Substitutions in a minibinder against a J domain-containing protein

The target is a J domain-containing protein from Candidatus Altarchaeota.

Target sequence: MESDNFEQIDKARKSLNLGETATLKEIKEAYRELVKRYHPDRYKGRKKKEFEERMKEINKAYKLIMEYCENYRYSFTKKGVEDFYSKYMKGFQEDWMWGPGKENKEIKKDDYRGI

Starting binder sequence: SGKLEKVAKKSIKRLAKAKKKLEKKGKLSKKDRKLIEELMKAFKKVLKMNEEEKEEALKEIAGIIRKNQGGVSDDLFFVLNQIYVEVKSALSKA

Predicted complex (target, then binder):
């Protein structure tokens, strides 16, 4: 077994400034924001080299996280679907699930702009 | 010498793989396809250049990537950023 699978994922999500959970949209937007922030052309000297190394880490982390997501198996059984909505989303049609009134896109777009 | 040629070859492979993967998913816009094809053509020309010409061409290609990467799909954005970093790294040693 790759005894470090959790450690690799945990390190990668931290490199992307992600919490212990994230939607696919959140992951993609975090990546774009970090690329913008750590772009080496914005800096010179020692800072530029530091950010070049950071960018390599960010790219490696993003690749690993996206491969994990791409291979994730979603359950389409009744129980699997019901467990998802019971745990993470209460009442699929309920606007209160998405915060005050209408955050309203439920697709979390207002947290992940500019892509 | 060898670093500039190697990064150009690697970039062509990344772009070809990305194009194929995105076409298979039905997620490749006409704009993104055109950009991929233009970049692949530009990198292929690099392979035929002398070392000074390679350096200048790669700087130009890096600029094209930087200018266009914000407007592409998320999957292509990642591929272009990988290429950008690798090209800039190869140029910094030249």

All structures and binding effects described here are computed predictions, and none has been measured.

Variant 1. D74E/F77N changes two residues in binder helix 4. D74 lies against target K28 and forms a salt bridge with R32, while F77 packs against target Y31, R32 and V35. The change seems to hurt predicted binding badly relative to the starting design. No reliable complex emerges, so new contacts cannot be read. A small polar asparagine probably cannot cover the ring's greasy patch, though the longer acid may also contribute.

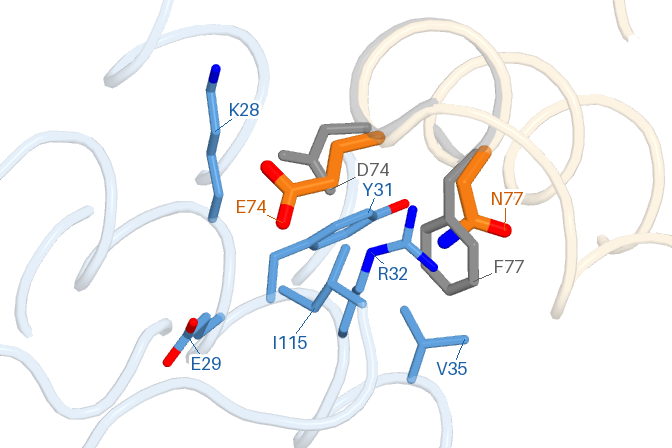
D74E/F77N is laid onto the earlier pose near target K28, Y31, R32 and V35, with old side chains gray, new ones orange and target residues blue. Here and below, any dashes link polar atoms that lie close in one sampled model; the text follows the consensus of the predictions, so the two can differ.

Variant 2. F77S/F78N replaces neighboring rings in helix 4. F77 covers target Y31, R32 and V35, and F78 covers target Y31, N59, Y62 and K63. Set against the starting design, the predicted affinity comes out far behind. The binder has no dependable placement, plausibly because two small polar side chains bury much less hydrophobic surface around target Y31.

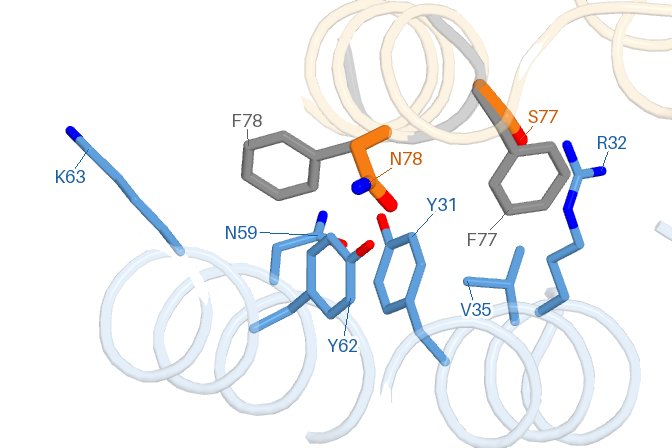
F77S/F78N is laid onto the earlier pose beside target Y31, R32, V35, N59, Y62 and K63.

Variant 3. Q69E/N81M alters helices 3 and 4. Binder Q69 only grazes target R32 and H39, while N81 hydrogen-bonds to target Y31 and N59 and touches V35. The binder is predicted to be tighter than the starting design. E69 now hydrogen-bonds to target H39, and M81 packs against target Y31 and V35. Binder S89 gains a hydrogen bond to target K56, while those from binder R66 to target H39 and from binder G70 to the target at R32 disappear. Methionine may suit this partly hydrophobic site better than an amide, but either substitution could explain the gain. Both are carried forward in the best design so far.

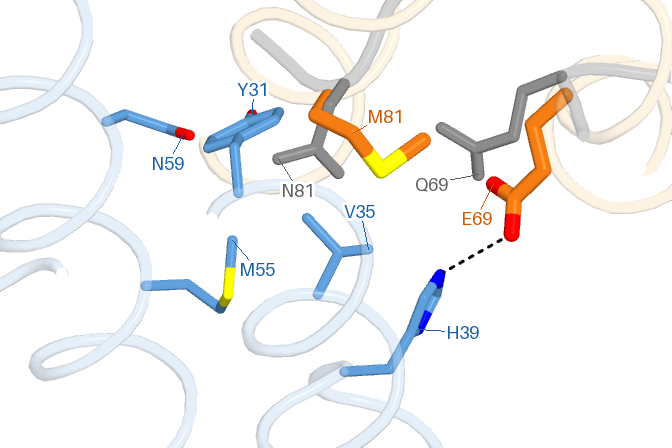
Q69E/N81M is shown with target Y31, V35, H39, M55 and N59.

Variant 4. Y84R/S89D changes the later turns of helix 4. Binder Y84 rests on the target loop H39, P40 and D41 and hydrogen-bonds to D41, while S89 hydrogen-bonds to target K56. Introducing the pair sharply decreases predicted affinity relative to the best design so far. No trustworthy arrangement is found. Both new charges look complementary to nearby target residues, so simple charge matching does not explain the result.

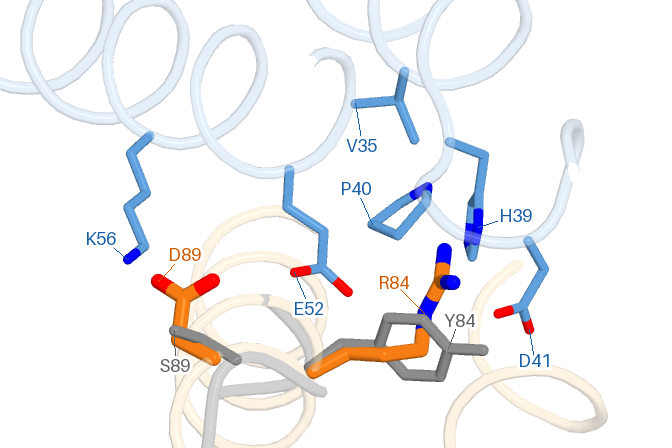
Y84R/S89D is laid onto the earlier pose near target H39, P40, D41, E52 and K56.

Variant 5. K21E/F77A reverses a charge in helix 1, where binder K21 pairs with target E70, and trims the ring that meets target Y31, R32 and V35. Modelled association is strongly disfavored relative to the best design so far. Neither new residue keeps a stable contact. Binder V72 also loses its backbone hydrogen bond with target R32, and binder D74 and M81 lose their packing on target K28 and Y31, respectively. Repulsion from target E70 and the gap left by the ring could both contribute.

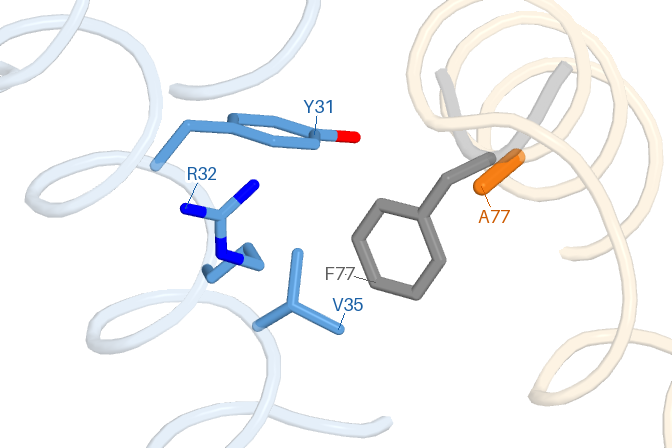
F77A is shown with target Y31, R32 and V35.

Variant 6. K21Q/E69A neutralizes binder K21, the salt-bridge partner of target E70, and binder E69, which hydrogen-bonds to target H39. The change seems to hurt greatly in the prediction. Q21 finds no lasting partner and A69 only brushes target R32. Binder M81 leaves target Y31, and binder S89 loses its bond to target K56. Since both phenylalanines remain, the polar contacts around them appear to matter too, though the two losses cannot be separated.

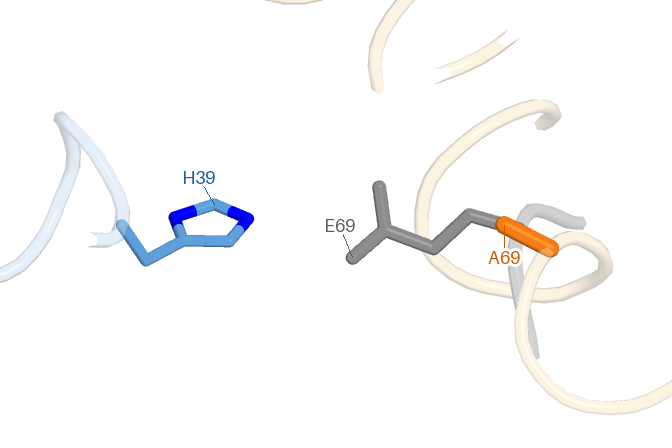
E69A is shown with target H39.

Variant 7. F77Y/Y84F adds a hydroxyl to the binder ring on target Y31, R32 and V35, and removes one from the ring on target H39, P40 and D41. The predicted affinity comes out about even with the best design so far. Both rings keep their packing partners, but the hydrogen bond to target D41 goes, as do the contacts of binder M81 with target Y31 and binder S89 with target K56. Preserving ring shape seems to matter more than either hydroxyl. The pair is not kept.

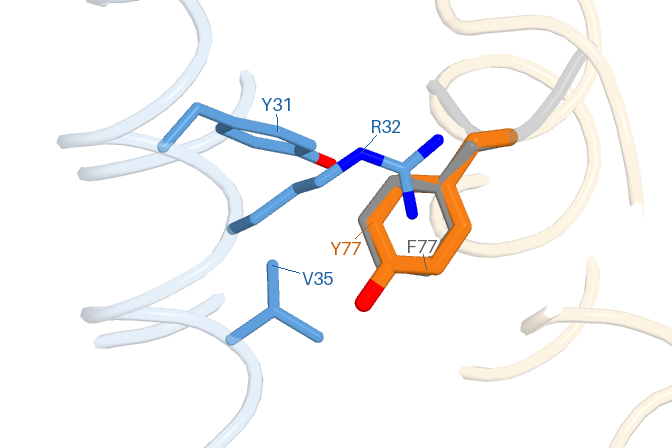
F77Y is shown with target Y31, R32 and V35.

Variant 8. F77P/Q82K replaces binder F77, on target Y31, R32 and V35, and binder Q82, which touches target N59. The binder is expected to be much looser than the best design so far. Its position on the target is unresolved. Proline removes the aromatic surface and a backbone hydrogen-bond donor, so it may distort helix 4. The lysine's share is unknown.

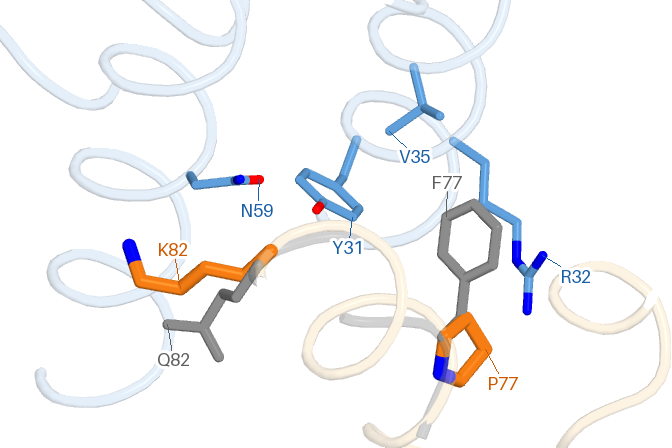
F77P/Q82K is laid onto the earlier pose beside target Y31, R32, V35 and N59.

Variant 9. D74E/F78H lengthens the binder acid that meets target K28 and R32, and changes the ring against target Y31, N59, Y62 and K63. Introducing these substitutions greatly decreases predicted affinity. E74 keeps the salt bridge with target R32 but no longer packs on K28. H78 still touches target Y31, Y62 and K63 and hydrogen-bonds to the backbone of N59. Binder V72 loses its bond to target R32, and binder M81 its contact with target Y31. The smaller, more polar ring may be costly to bury, or the longer acid may shift the helix.

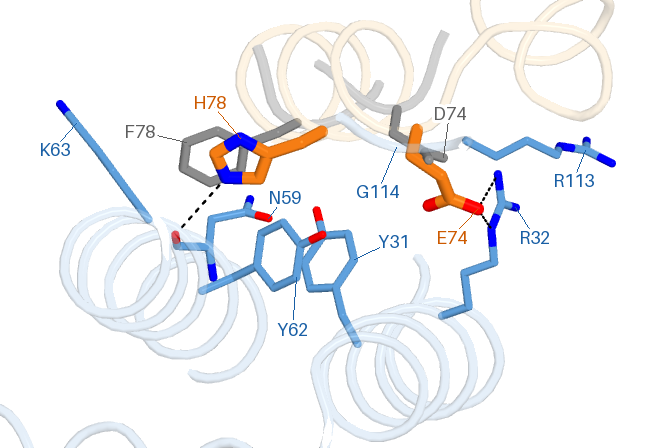
D74E/F78H is shown with target Y31, R32, N59, Y62 and K63.

Variant 10. R66F/F77E changes binder R66, which lies against target H39 from helix 3, and the ring on target Y31, R32 and V35. Predicted association is heavily disfavored relative to the best design so far. No convincing complex forms in the model. Although target R32 is close, a carboxylate probably suits the surface of Y31 and V35 poorly. The effect of R66F is not isolated.

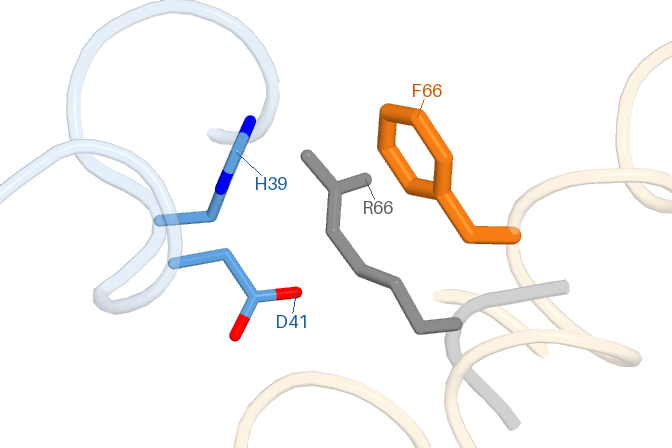
R66F is shown with target H39 and D41.

Variant 11. E69L/Y84M replaces two binder residues facing the target loop: E69, bonded to H39, and Y84, against H39, P40 and D41. The change seems to hurt predicted binding. L69 scarcely reaches target R32 and H39, and M84 packs only on target P40. Binder M81 and K88 gain contact with target P40, and binder R66 with target D41, but the links from binder V72, M81 and S89 to target R32, Y31 and K56, respectively, are lost. Losing the hydrogen bond to target H39 is one plausible cost.

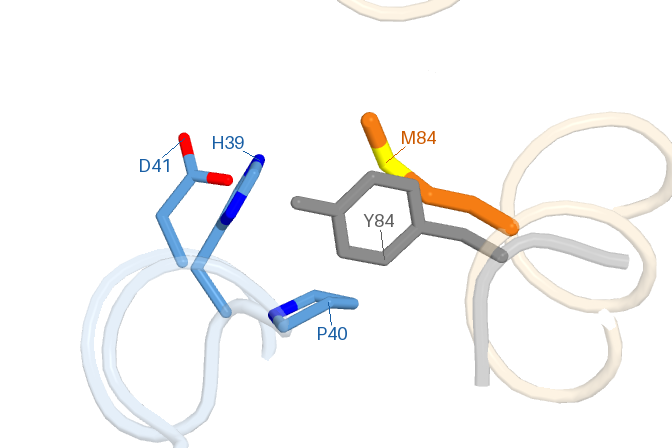
Y84M is shown with target H39, P40 and D41.

Variant 12. F77W/K88N enlarges the binder ring on target Y31, R32 and V35 and replaces binder K88, which pairs with target D41 but sits near the like charge of K48. Against the best design so far, the computed affinity comes out far behind. The model gives no secure docking position. Tryptophan may be too bulky here, and the lost salt bridge may add to the cost.

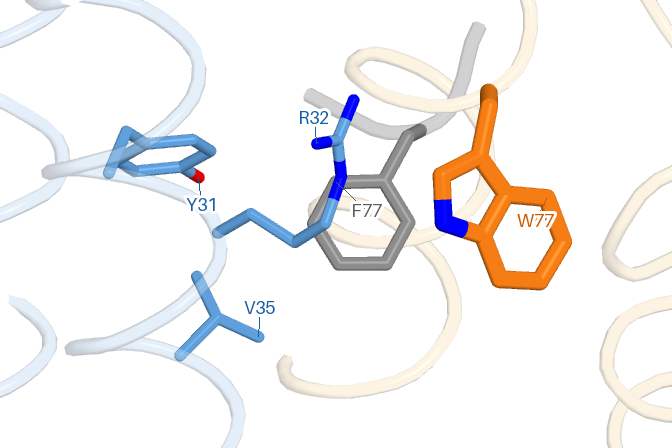
F77W is shown with target Y31, R32 and V35.

Variant 13. F77L/S89A puts an aliphatic side chain in place of the ring on target Y31, R32 and V35, and removes the binder hydroxyl bonded to target K56. The binder is predicted to be looser than the best design so far. L77 retains target Y31 and R32 but misses V35, and A89 only skims target E52. Binder E69 gains a backbone hydrogen bond with target R32, while binder M81 leaves target Y31. Leucine seems to fill the site only partly, though the missing hydroxyl could also matter.

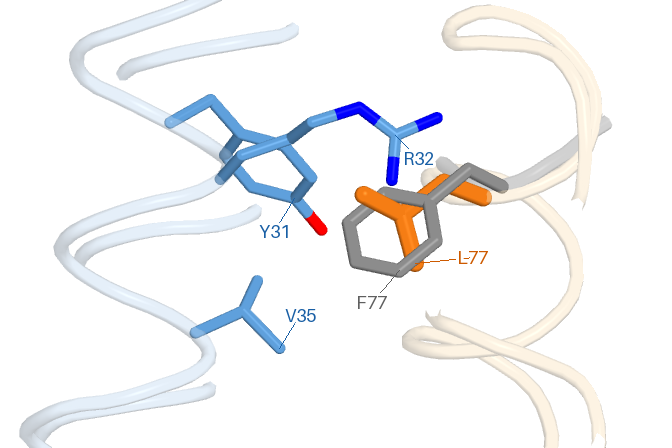
F77L is shown with target Y31, R32 and V35.

Variant 14. F78N/K88D changes the binder ring against target Y31, N59, Y62 and K63 and reverses the charge that pairs with target D41. Introducing the pair steeply decreases predicted affinity. No reliable pose is available to inspect. Asparagine probably leaves the aromatic site underfilled, and binder D88 could repel target D41.

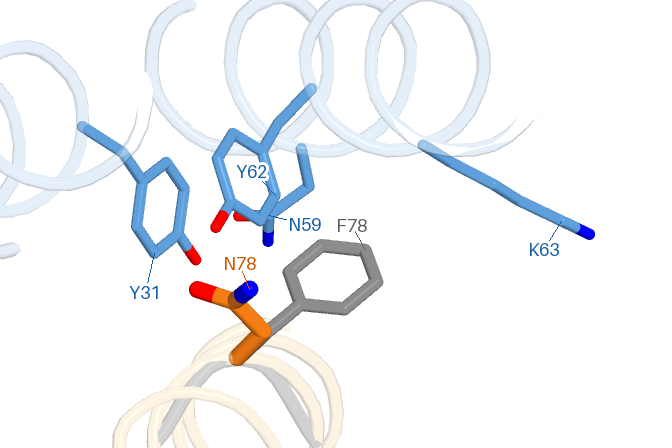
F78N is laid onto the earlier pose beside target Y31, N59, Y62 and K63.

Variant 15. Y84H/K88Q replaces binder Y84, on target H39, P40 and D41, and binder K88, between target D41 and K48. Modelled association is roughly on par with the best design so far. H84 packs against target H39 and D41. Q88 touches target P40 and E52 and hydrogen-bonds to K48, while binder R66 and V85 gain contact with target D41 and E52, respectively. Trading an unfavorable like-charge approach for a hydrogen bond may offset the lost salt bridge. The pair is not kept.

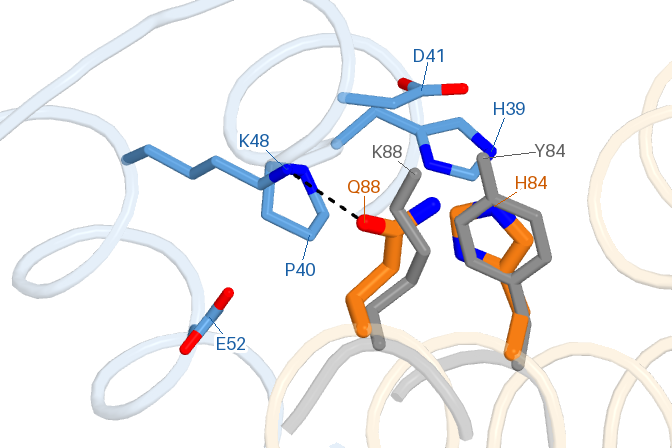
Y84H/K88Q is shown with target H39, P40, D41, K48 and E52.

Variant 16. S73D/Y84L changes binder S73, a loop residue just before helix 4 that grazes target R32, and the tyrosine on target H39, P40 and D41. The change seems to help predicted binding. D73 still hardly touches target R32, and L84 packs only on target P40. Binder E69 now packs against target H39 as binder R66 leaves it, and binder K88 reaches target P40. Binder S89 loses its bond to target K56, and binder K27 approaches the like charge of target K28. The contacts do not clearly explain the gain, especially as M84 met the same proline in variant 11. Leucine may let the target loop settle closer, or aspartate may stabilize the start of the helix. Both substitutions are carried forward.

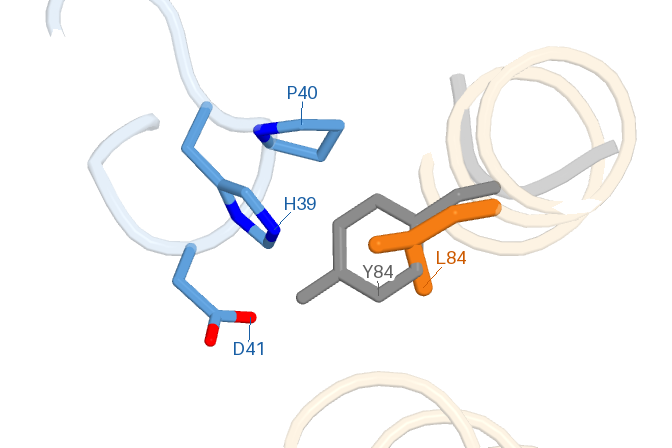
Y84L is shown with target H39, P40 and D41.

Variant 17. K21A/F78S removes the binder lysine paired with target E70 and shrinks the ring against target Y31, N59, Y62 and K63. The predicted affinity comes out far behind the best design so far. A21 holds no contact, and S78 touches only target Y31 and Y62. Binder Q82 gains contact with target N59, but binder V72 and M81 lose their links to target R32 and Y31, respectively. The missing salt bridge and reduced packing probably both contribute.

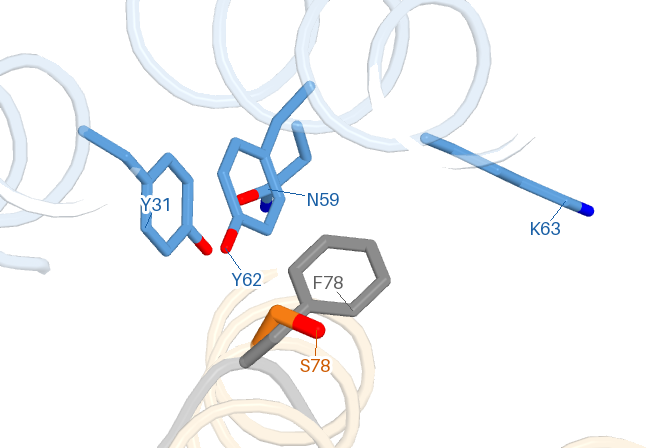
F78S is shown with target Y31, N59, Y62 and K63.

The best design overall is variant 16, which carries Q69E/S73D/N81M/Y84L. It is predicted to bind far better than the starting design, and its interface is modelled with confidence. In the final model, binder R66 also forms a salt bridge with target D41, and binder S89 hydrogen-bonds to target E52.

Final binder sequence: SGKLEKVAKKSIKRLAKAKKKLEKKGKLSKKDRKLIEELMKAFKKVLKMNEEEKEEALKEIAGIIRKNEGGVDDDLFFVLMQILVEVKSALSKA

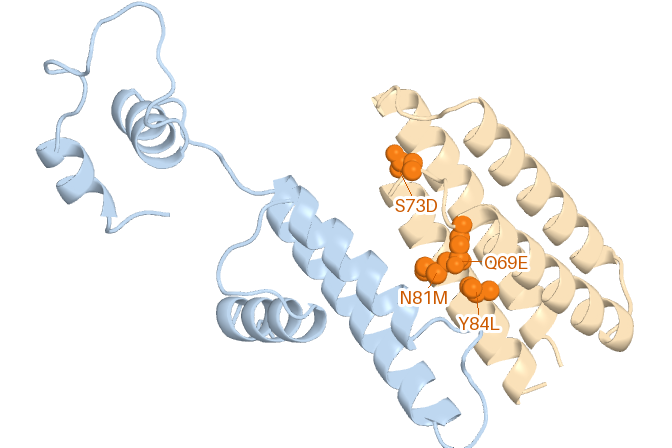
The final complex is shown with the target pale blue, the binder pale orange and side chains that differ from the start as orange spheres.

The predictions favor a hydrophobic face on binder helix 4, centered on two rings around target Y31. Position 77 suits phenylalanine or tyrosine, reaching target R32 and V35, and position 78 suits phenylalanine, against target N59, Y62 and K63. Binder M81 and V85 extend this face over target V35, M55 and K56. Position 84 is more tolerant: leucine against target P40 appears in the best design, and phenylalanine and histidine appear in variants that hold level.

Around this core, the predictions favor keeping binder K21 opposite target E70, D74 beside target R32, and a hydrogen-bonding residue such as E69 at target H39. Position 88 accommodates lysine paired with target D41 or glutamine bonded to target K48. They argue against small, charged or oversized residues or proline at 77, small or polar residues at 78, and acids facing target E70 or D41. Every substitution was tested with a partner, so these preferences are inferences, firmest where several variants agree, as at 77 and 78.